# Editing a minibinder against Helicobacter ribonuclease P protein

The target is the protein component of ribonuclease P from Helicobacter.

Target sequence: MVVSLKTSRQFSYVYKKGVKKHHGLFMLYTLPLNSTHRHFLGIQESVLGLSVSKKVGNAVQRNLIKRRVRAIFQHLPLKTPQAIVFVAKAGLHQLPYITLQDHIRQCLFSRASQRTKRHHGL

Starting binder sequence: DEDEFDLDFEFDFPGEFNWEIFEAALPAFFARMMVAEEAFERGDKRLARRLKRLAERDFERDYARRAQ

The two are predicted to dock like this:
């Protein structure tokens, strides 16, 4: 089960410590949860936070994207609890649900995506 | 559905999206969001929502300033 991030400190911590995994229309920050991350102590479930560009679409389209992303993450086979931030960029609305799901899976489980680090410089 | 304070946020940035500028503006944004959270935690939900909207606008302005 995947629940929402509950605090800005949790959001900020994932942006700071998480591994960046890039796709052209979205970015994922992922952080494997273990007992050492102070903002996630006692958390046994994966957590998800969303940041959505208004260029994705109107309010209805943005809400649809949020629901789709949450639904996709509910069904992903995460081996260990993860803290995840998903950043939606312009154009994401145009992807069919199945395509978005496939891209998220590839981003999370592909070895090439795992080489992207959170501290990528200018 | 009864989670009254939603920490998911939205942004509208000018021009082509620049990842480095987005990340550079995040610390100030989250500092402002923490103020909104404090208002929510003490029960002032109206103020919390207002402060979140302001934090989002300030995030967009900070990004725009850095992008120039």

All structures here are computer models, and every effect on binding is predicted from them rather than measured.

## F13K

If the binder takes on F13K, its engagement with the target will likely be severely impaired. The binder's Phe13 sits in a loop, where its backbone hydrogen-bonds to the target's Lys55. With lysine there, the binder cannot be placed reliably, so we have no new contacts to inspect. Repulsion between neighbouring positive charges is a reasonable guess. The starting design remains the parent, the design on which the next edit is made.

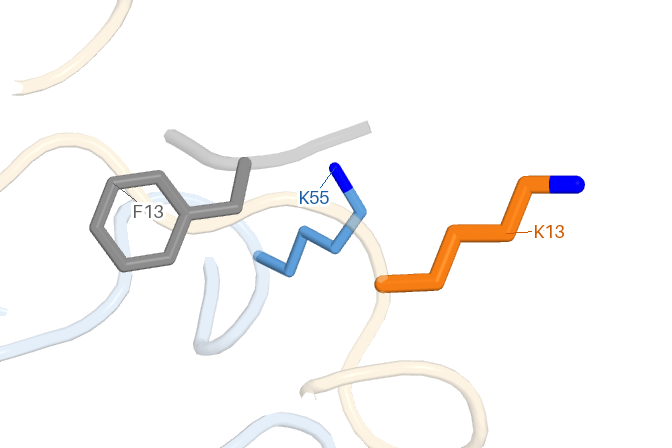
The F13K variant is laid onto the parent's pose beside target Lys55, with the old side chain gray, the new one orange and the target blue. Only one of the repeated predictions is pictured each time, with dashes for its possible hydrogen bonds; the description keeps to bonds found in a majority of the models.

## E20K

In the E20K variant, recognition of the target is predicted to be intact. Glu20, on the binder's first helix, makes no lasting contact with the target, and neither does the lysine, which probably explains why reversing the charge matters so little. The parent is kept.

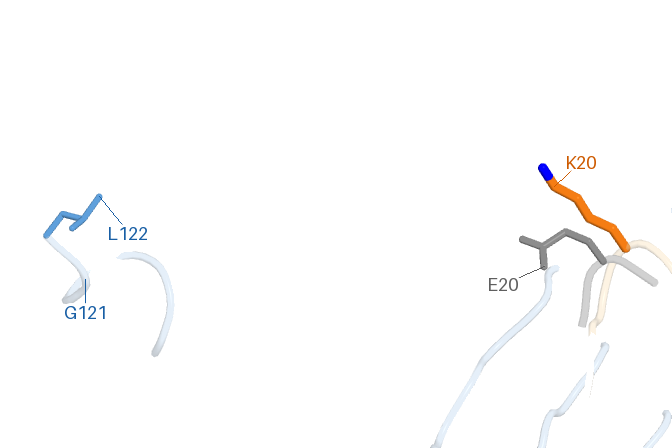
E20K is shown with target Gly121 and Leu122.

## E10R+E60H

Given E10R+E60H, the binder will likely bind the target far worse. In the parent, Glu10 on the binder's strand forms salt bridges with target Arg62 and Lys66, while Glu60 on its second helix pairs with target Lys54. The variant finds no dependable binding position. Losing both acids and pointing an arginine at a basic patch plausibly turns attraction into repulsion, though we cannot apportion the damage between the edits. Both are dropped.

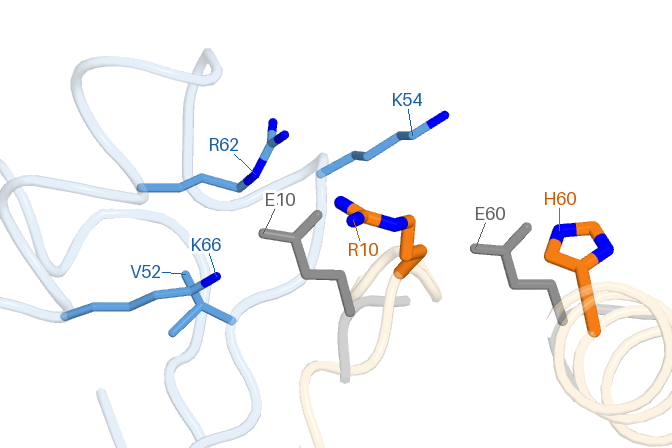
E10R+E60H is shown with target Val52, Lys54, Arg62 and Lys66.

## E20F

With E20F applied, binding is presumably reduced. Like the glutamate, the binder's Phe20 has no stable partner on the target. The changes lie nearby on the helix: Trp19 loses its hydrogen bond to target Tyr29, and Glu23 stops packing against target Lys20. The bulky ring may disturb how this stretch sits, but the evidence is indirect. The parent stands.

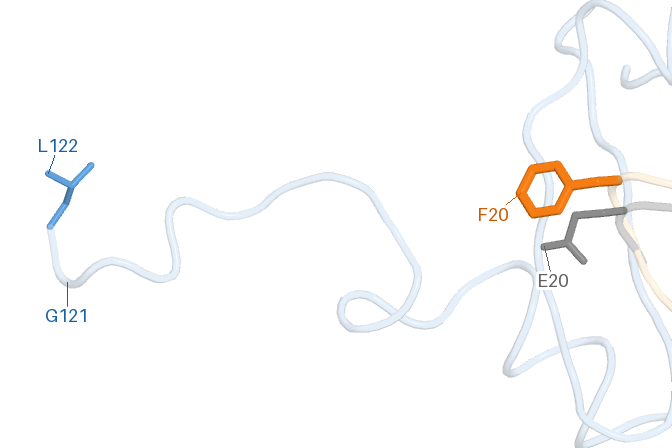
E20F appears with target Gly121 and Leu122.

## E20N

The E20N variant is predicted to keep its affinity. Asparagine, too, makes no persistent contact from this position. The bond between binder Trp19 and target Tyr29 disappears again, now without evident cost, so its loss alone is unlikely to explain the phenylalanine result. The edit is not carried forward.

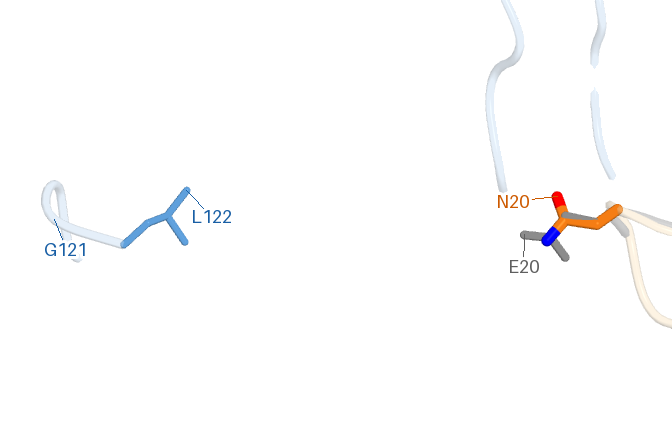
E20N is drawn with target Gly121 and Leu122.

## W19E+M34Q

If W19E+M34Q is introduced, binding is expected to improve. Both positions are on the binder's first helix. Trp19 lies against target Lys20 and Met27 and hydrogen-bonds to Tyr29. Glu19 gives up that bond but keeps the other neighbours, adding a salt bridge to target Lys20 and a hydrogen bond to His22. Further along, binder Met34 rests on target Arg9, whereas Gln34 only grazes Ser8 and Arg9.

Packing also shifts elsewhere: binder Phe13 settles against target Ser53 and Lys55, while the binder's strand loses some hydrophobic contact. The new polar pairings are a tempting explanation, but neither edit is tested alone. This variant becomes the parent.

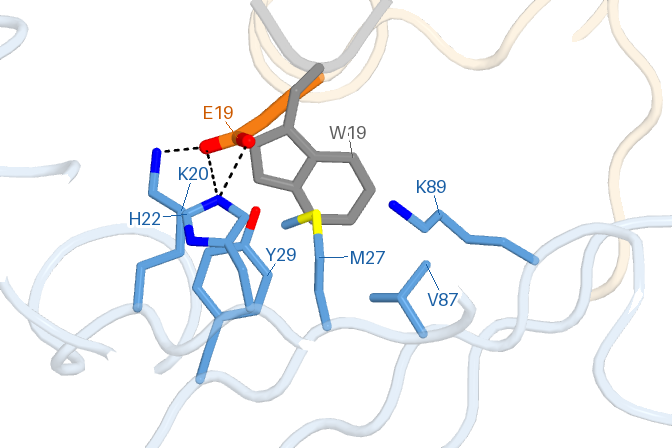
W19E is shown among target Lys20, His22, Met27 and Tyr29.

## L7F

With L7F, engagement of the target will likely be impaired. Leu7, in the loop before the binder's strand, nestles against target Lys6, Thr7, Ser8 and Phe11. Phenylalanine reaches the same residues, while binder Glu37 loses its packing against target Ser8. The rigid ring gains no new partner and may fit less comfortably than branched leucine. Leu7 stays.

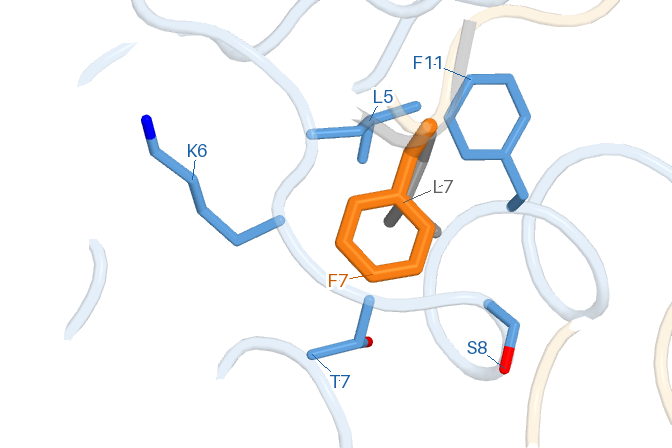
L7F is shown with target Leu5, Lys6, Thr7, Ser8 and Phe11.

## F13E

In the F13E variant, predicted recognition of the target is far better. The parent's Phe13 leans on target Ser53 and Lys55. Glutamate preserves both the backbone hydrogen bond and the packing with Lys55, and now hydrogen-bonds to Ser53. Binder Phe11 and Phe17 also pick up contact with target Val87.

No salt bridge appears at position 13, but an acid should suit these lysine-rich surroundings, a reading consistent with the poor showing of F13K. This variant is the new parent.

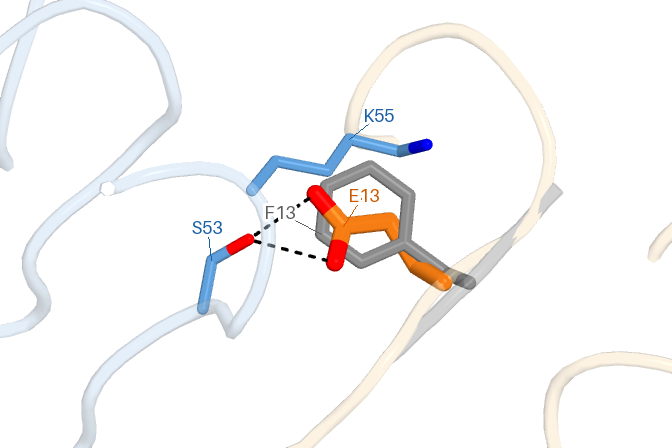
F13E is shown beside target Ser53 and Lys55.

## D8I

If the binder is given D8I, it will likely bind much more weakly. Asp8, just ahead of the binder's strand, hydrogen-bonds to the backbone of target Leu50 and forms a salt bridge with Arg70. Isoleucine touches target Leu50 and Lys66 but can supply neither polar interaction.

The preceding loop suffers too: binder Glu4 loses its salt bridge to target Lys6, and Leu7 slips off target Leu5 and Ser8. The aspartate seems to anchor this segment, and it is retained.

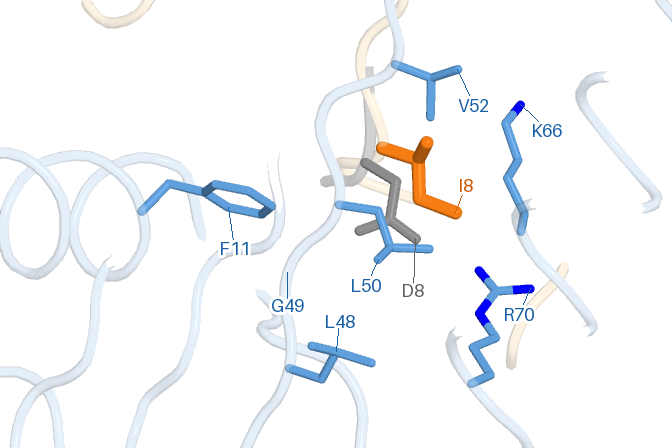
D8I is drawn with target residues including Leu50, Lys66 and Arg70.

## F17L+F30H

With F17L+F30H applied, modelled binding is reduced. The binder's loop residue Phe17 spans target Met27, Val87 and Lys89, of which leucine reaches only Lys89. On the first helix, His30 keeps the contacts Phe30 has with target Phe11, Ser12 and Tyr15, and adds packing and a backbone hydrogen bond with Ser8.

The cost could come from thinner hydrophobic cover at 17, a more polar ring against the target's aromatics at 30, or both. Neither edit is kept.

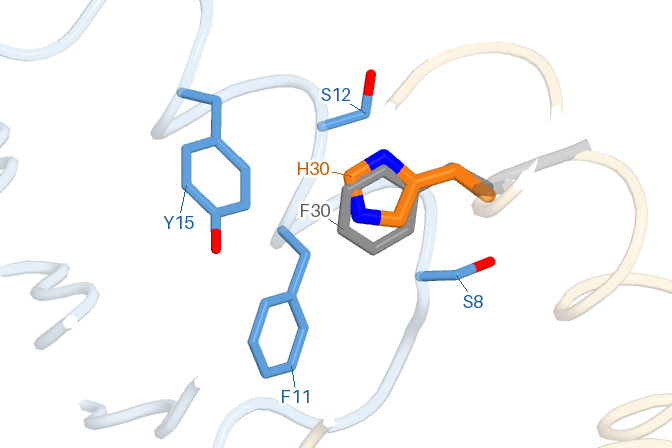
F30H is shown with target Ser8, Phe11, Ser12 and Tyr15.

## F22Y

The F22Y variant gains predicted affinity. Phe22, on the binder's first helix, sits against target Tyr15 and Val87. Tyrosine preserves that packing, and its hydroxyl hydrogen-bonds to target Tyr15 and Ser51. No other contact changes, so the gain probably comes from satisfying polar groups at the edge of an already well-placed ring. The parent now carries Tyr22.

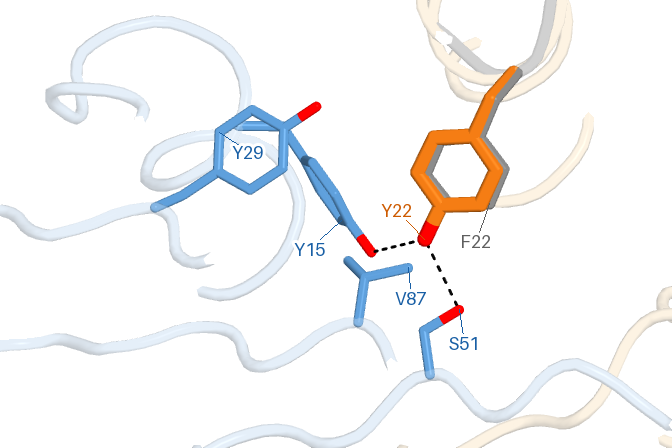
F22Y is shown among target Tyr15, Tyr29, Ser51 and Val87.

## L26V+E60D

If L26V+E60D is introduced, binding is expected to stay about the same. Valine at binder position 26 still meets target Tyr15, as leucine does. Asp60, a methylene shorter than glutamate, no longer bridges to target Lys54. Unless the edits offset each other, that bridge is dispensable, which hints that Glu10 is the greater loss in E10R+E60H. The parent is unchanged.

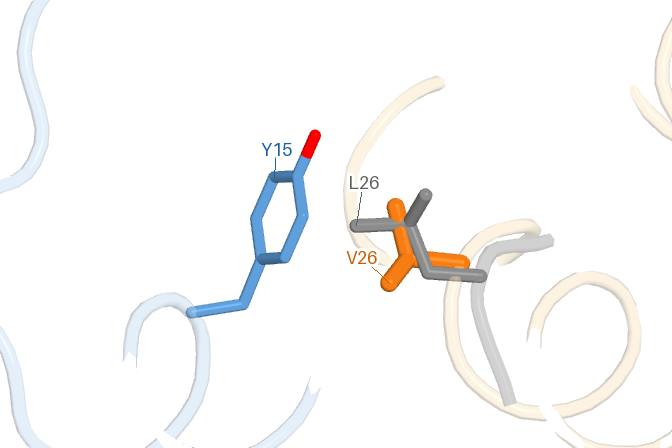
L26V is shown next to target Tyr15.

## E19T

If the binder takes on E19T, its engagement will likely be preserved. Threonine stays against target His22 and Met27, but lacks the glutamate's salt bridge to Lys20 and hydrogen bond to His22. Those polar links therefore look less important than they first appear. The gain from W19E+M34Q may owe more to removing tryptophan, or to the edit at 34. The parent keeps Glu19.

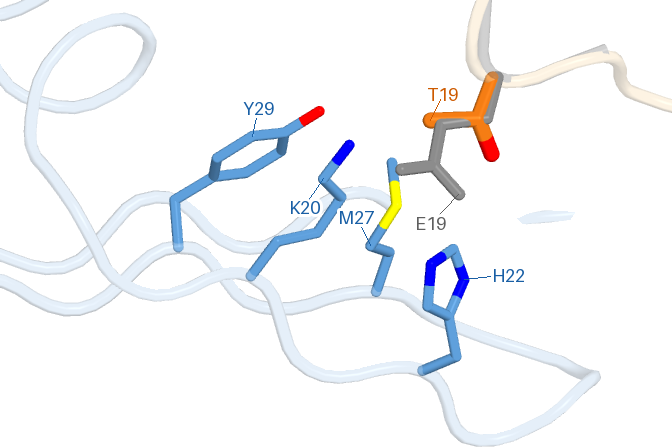
E19T is drawn with target Lys20, His22, Met27 and Tyr29.

## Y22A

In the Y22A variant, recognition is computed to be poorer. Alanine is too short to hold any of the tyrosine's contacts with target Tyr15, Ser51 and Val87. A helical turn away, binder Glu19 also loses its links to target Lys20 and its hydrogen bond to His22. The ring apparently both fills this site and helps seat the helix, and Tyr22 is retained.

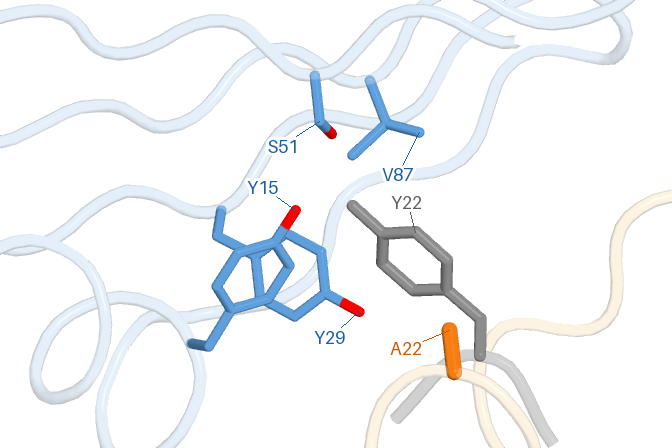
Y22A is shown with target Tyr15, Tyr29, Ser51 and Val87.

## L7Y+E19F

Given L7Y+E19F, the binder will likely bind far worse. Its Tyr7 gains a hydrogen bond to the backbone of target Lys6 but loses the leucine's contact with Leu5. Its Phe19 still lies against target Lys20, His22 and Met27, without the glutamate's polar bonds.

Since threonine sheds those same bonds harmlessly, aromatic bulk at one or both positions is the likelier problem. The parent is kept.

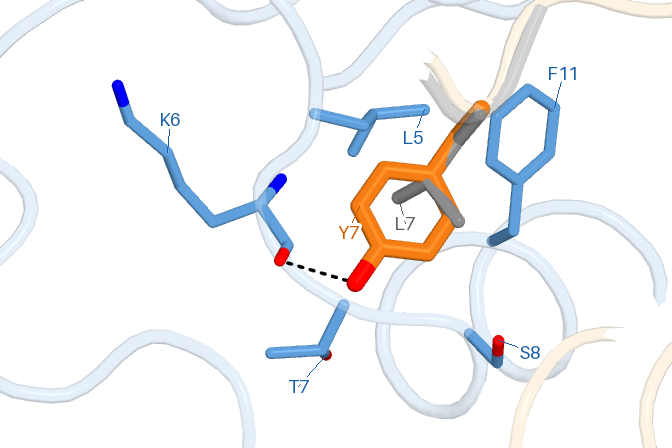
L7Y is shown with target Leu5, Lys6, Thr7, Ser8 and Phe11.

## L7F+E13A

With L7F+E13A applied, predicted binding falls sharply. Binder Phe7 misses target Leu5, which leucine reaches in this parent. Ala13 keeps the backbone hydrogen bond to target Lys55, but loses the packing against it and the hydrogen bond to Ser53.

L7F alone costs less on an earlier parent, which suggests that removing the Glu13 side chain adds to the damage. Neither edit is adopted.

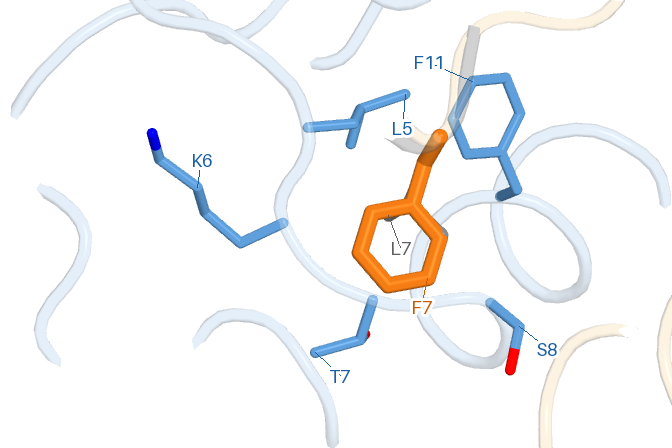
L7F is drawn with target Leu5, Lys6, Thr7, Ser8 and Phe11.

## The final design: F13E+W19E+F22Y+M34Q

The best design overall carries F13E+W19E+F22Y+M34Q. It is predicted to bind far better than the starting design, and its interface is modelled with confidence.

Final binder sequence: DEDEFDLDFEFDEPGEFNEEIYEAALPAFFARMQVAEEAFERGDKRLARRLKRLAERDFERDYARRAQ

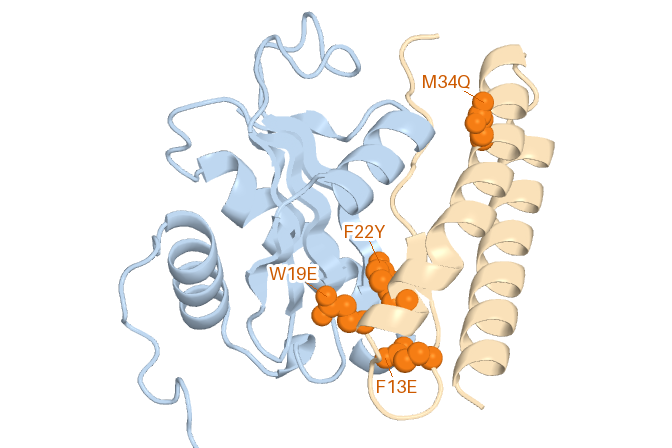
The whole final complex has the target in pale blue and the binder in pale orange, with side chains that differ from the start as orange spheres.

## What this target wants from a binder

The predictions favor an acidic strand and flanking loops laid along the target's basic surface. Binder Phe9 and Phe11 pair backbone to backbone with target Leu50, Val52 and Lys54. Around them, binder Asp8 engages target Arg70, Glu10 meets target Arg62 and Lys66, and Asp12 and Glu13 address target Lys55, with Glu13 also bonding to target Ser53. Single edits support the acids at 8 and 13, while the case for Glu10 rests on a paired edit.

The models also favor an aromatic ring at binder position 22, best as a tyrosine bonding to target Tyr15 and Ser51, and leucine at 7. Binder Phe17 and Phe30 are worth keeping, though their contributions are not separated. Position 19 accepts glutamate or threonine, position 20 tolerates the polar residues tried, and shortening 26 and 60 together changes little.

The predictions argue against positive charge facing the target's lysines and arginines, a hydrophobic replacement for binder Asp8, and trimming the ring from 22. They also disfavor aromatic side chains at binder positions 7 and 20, and possibly at 19.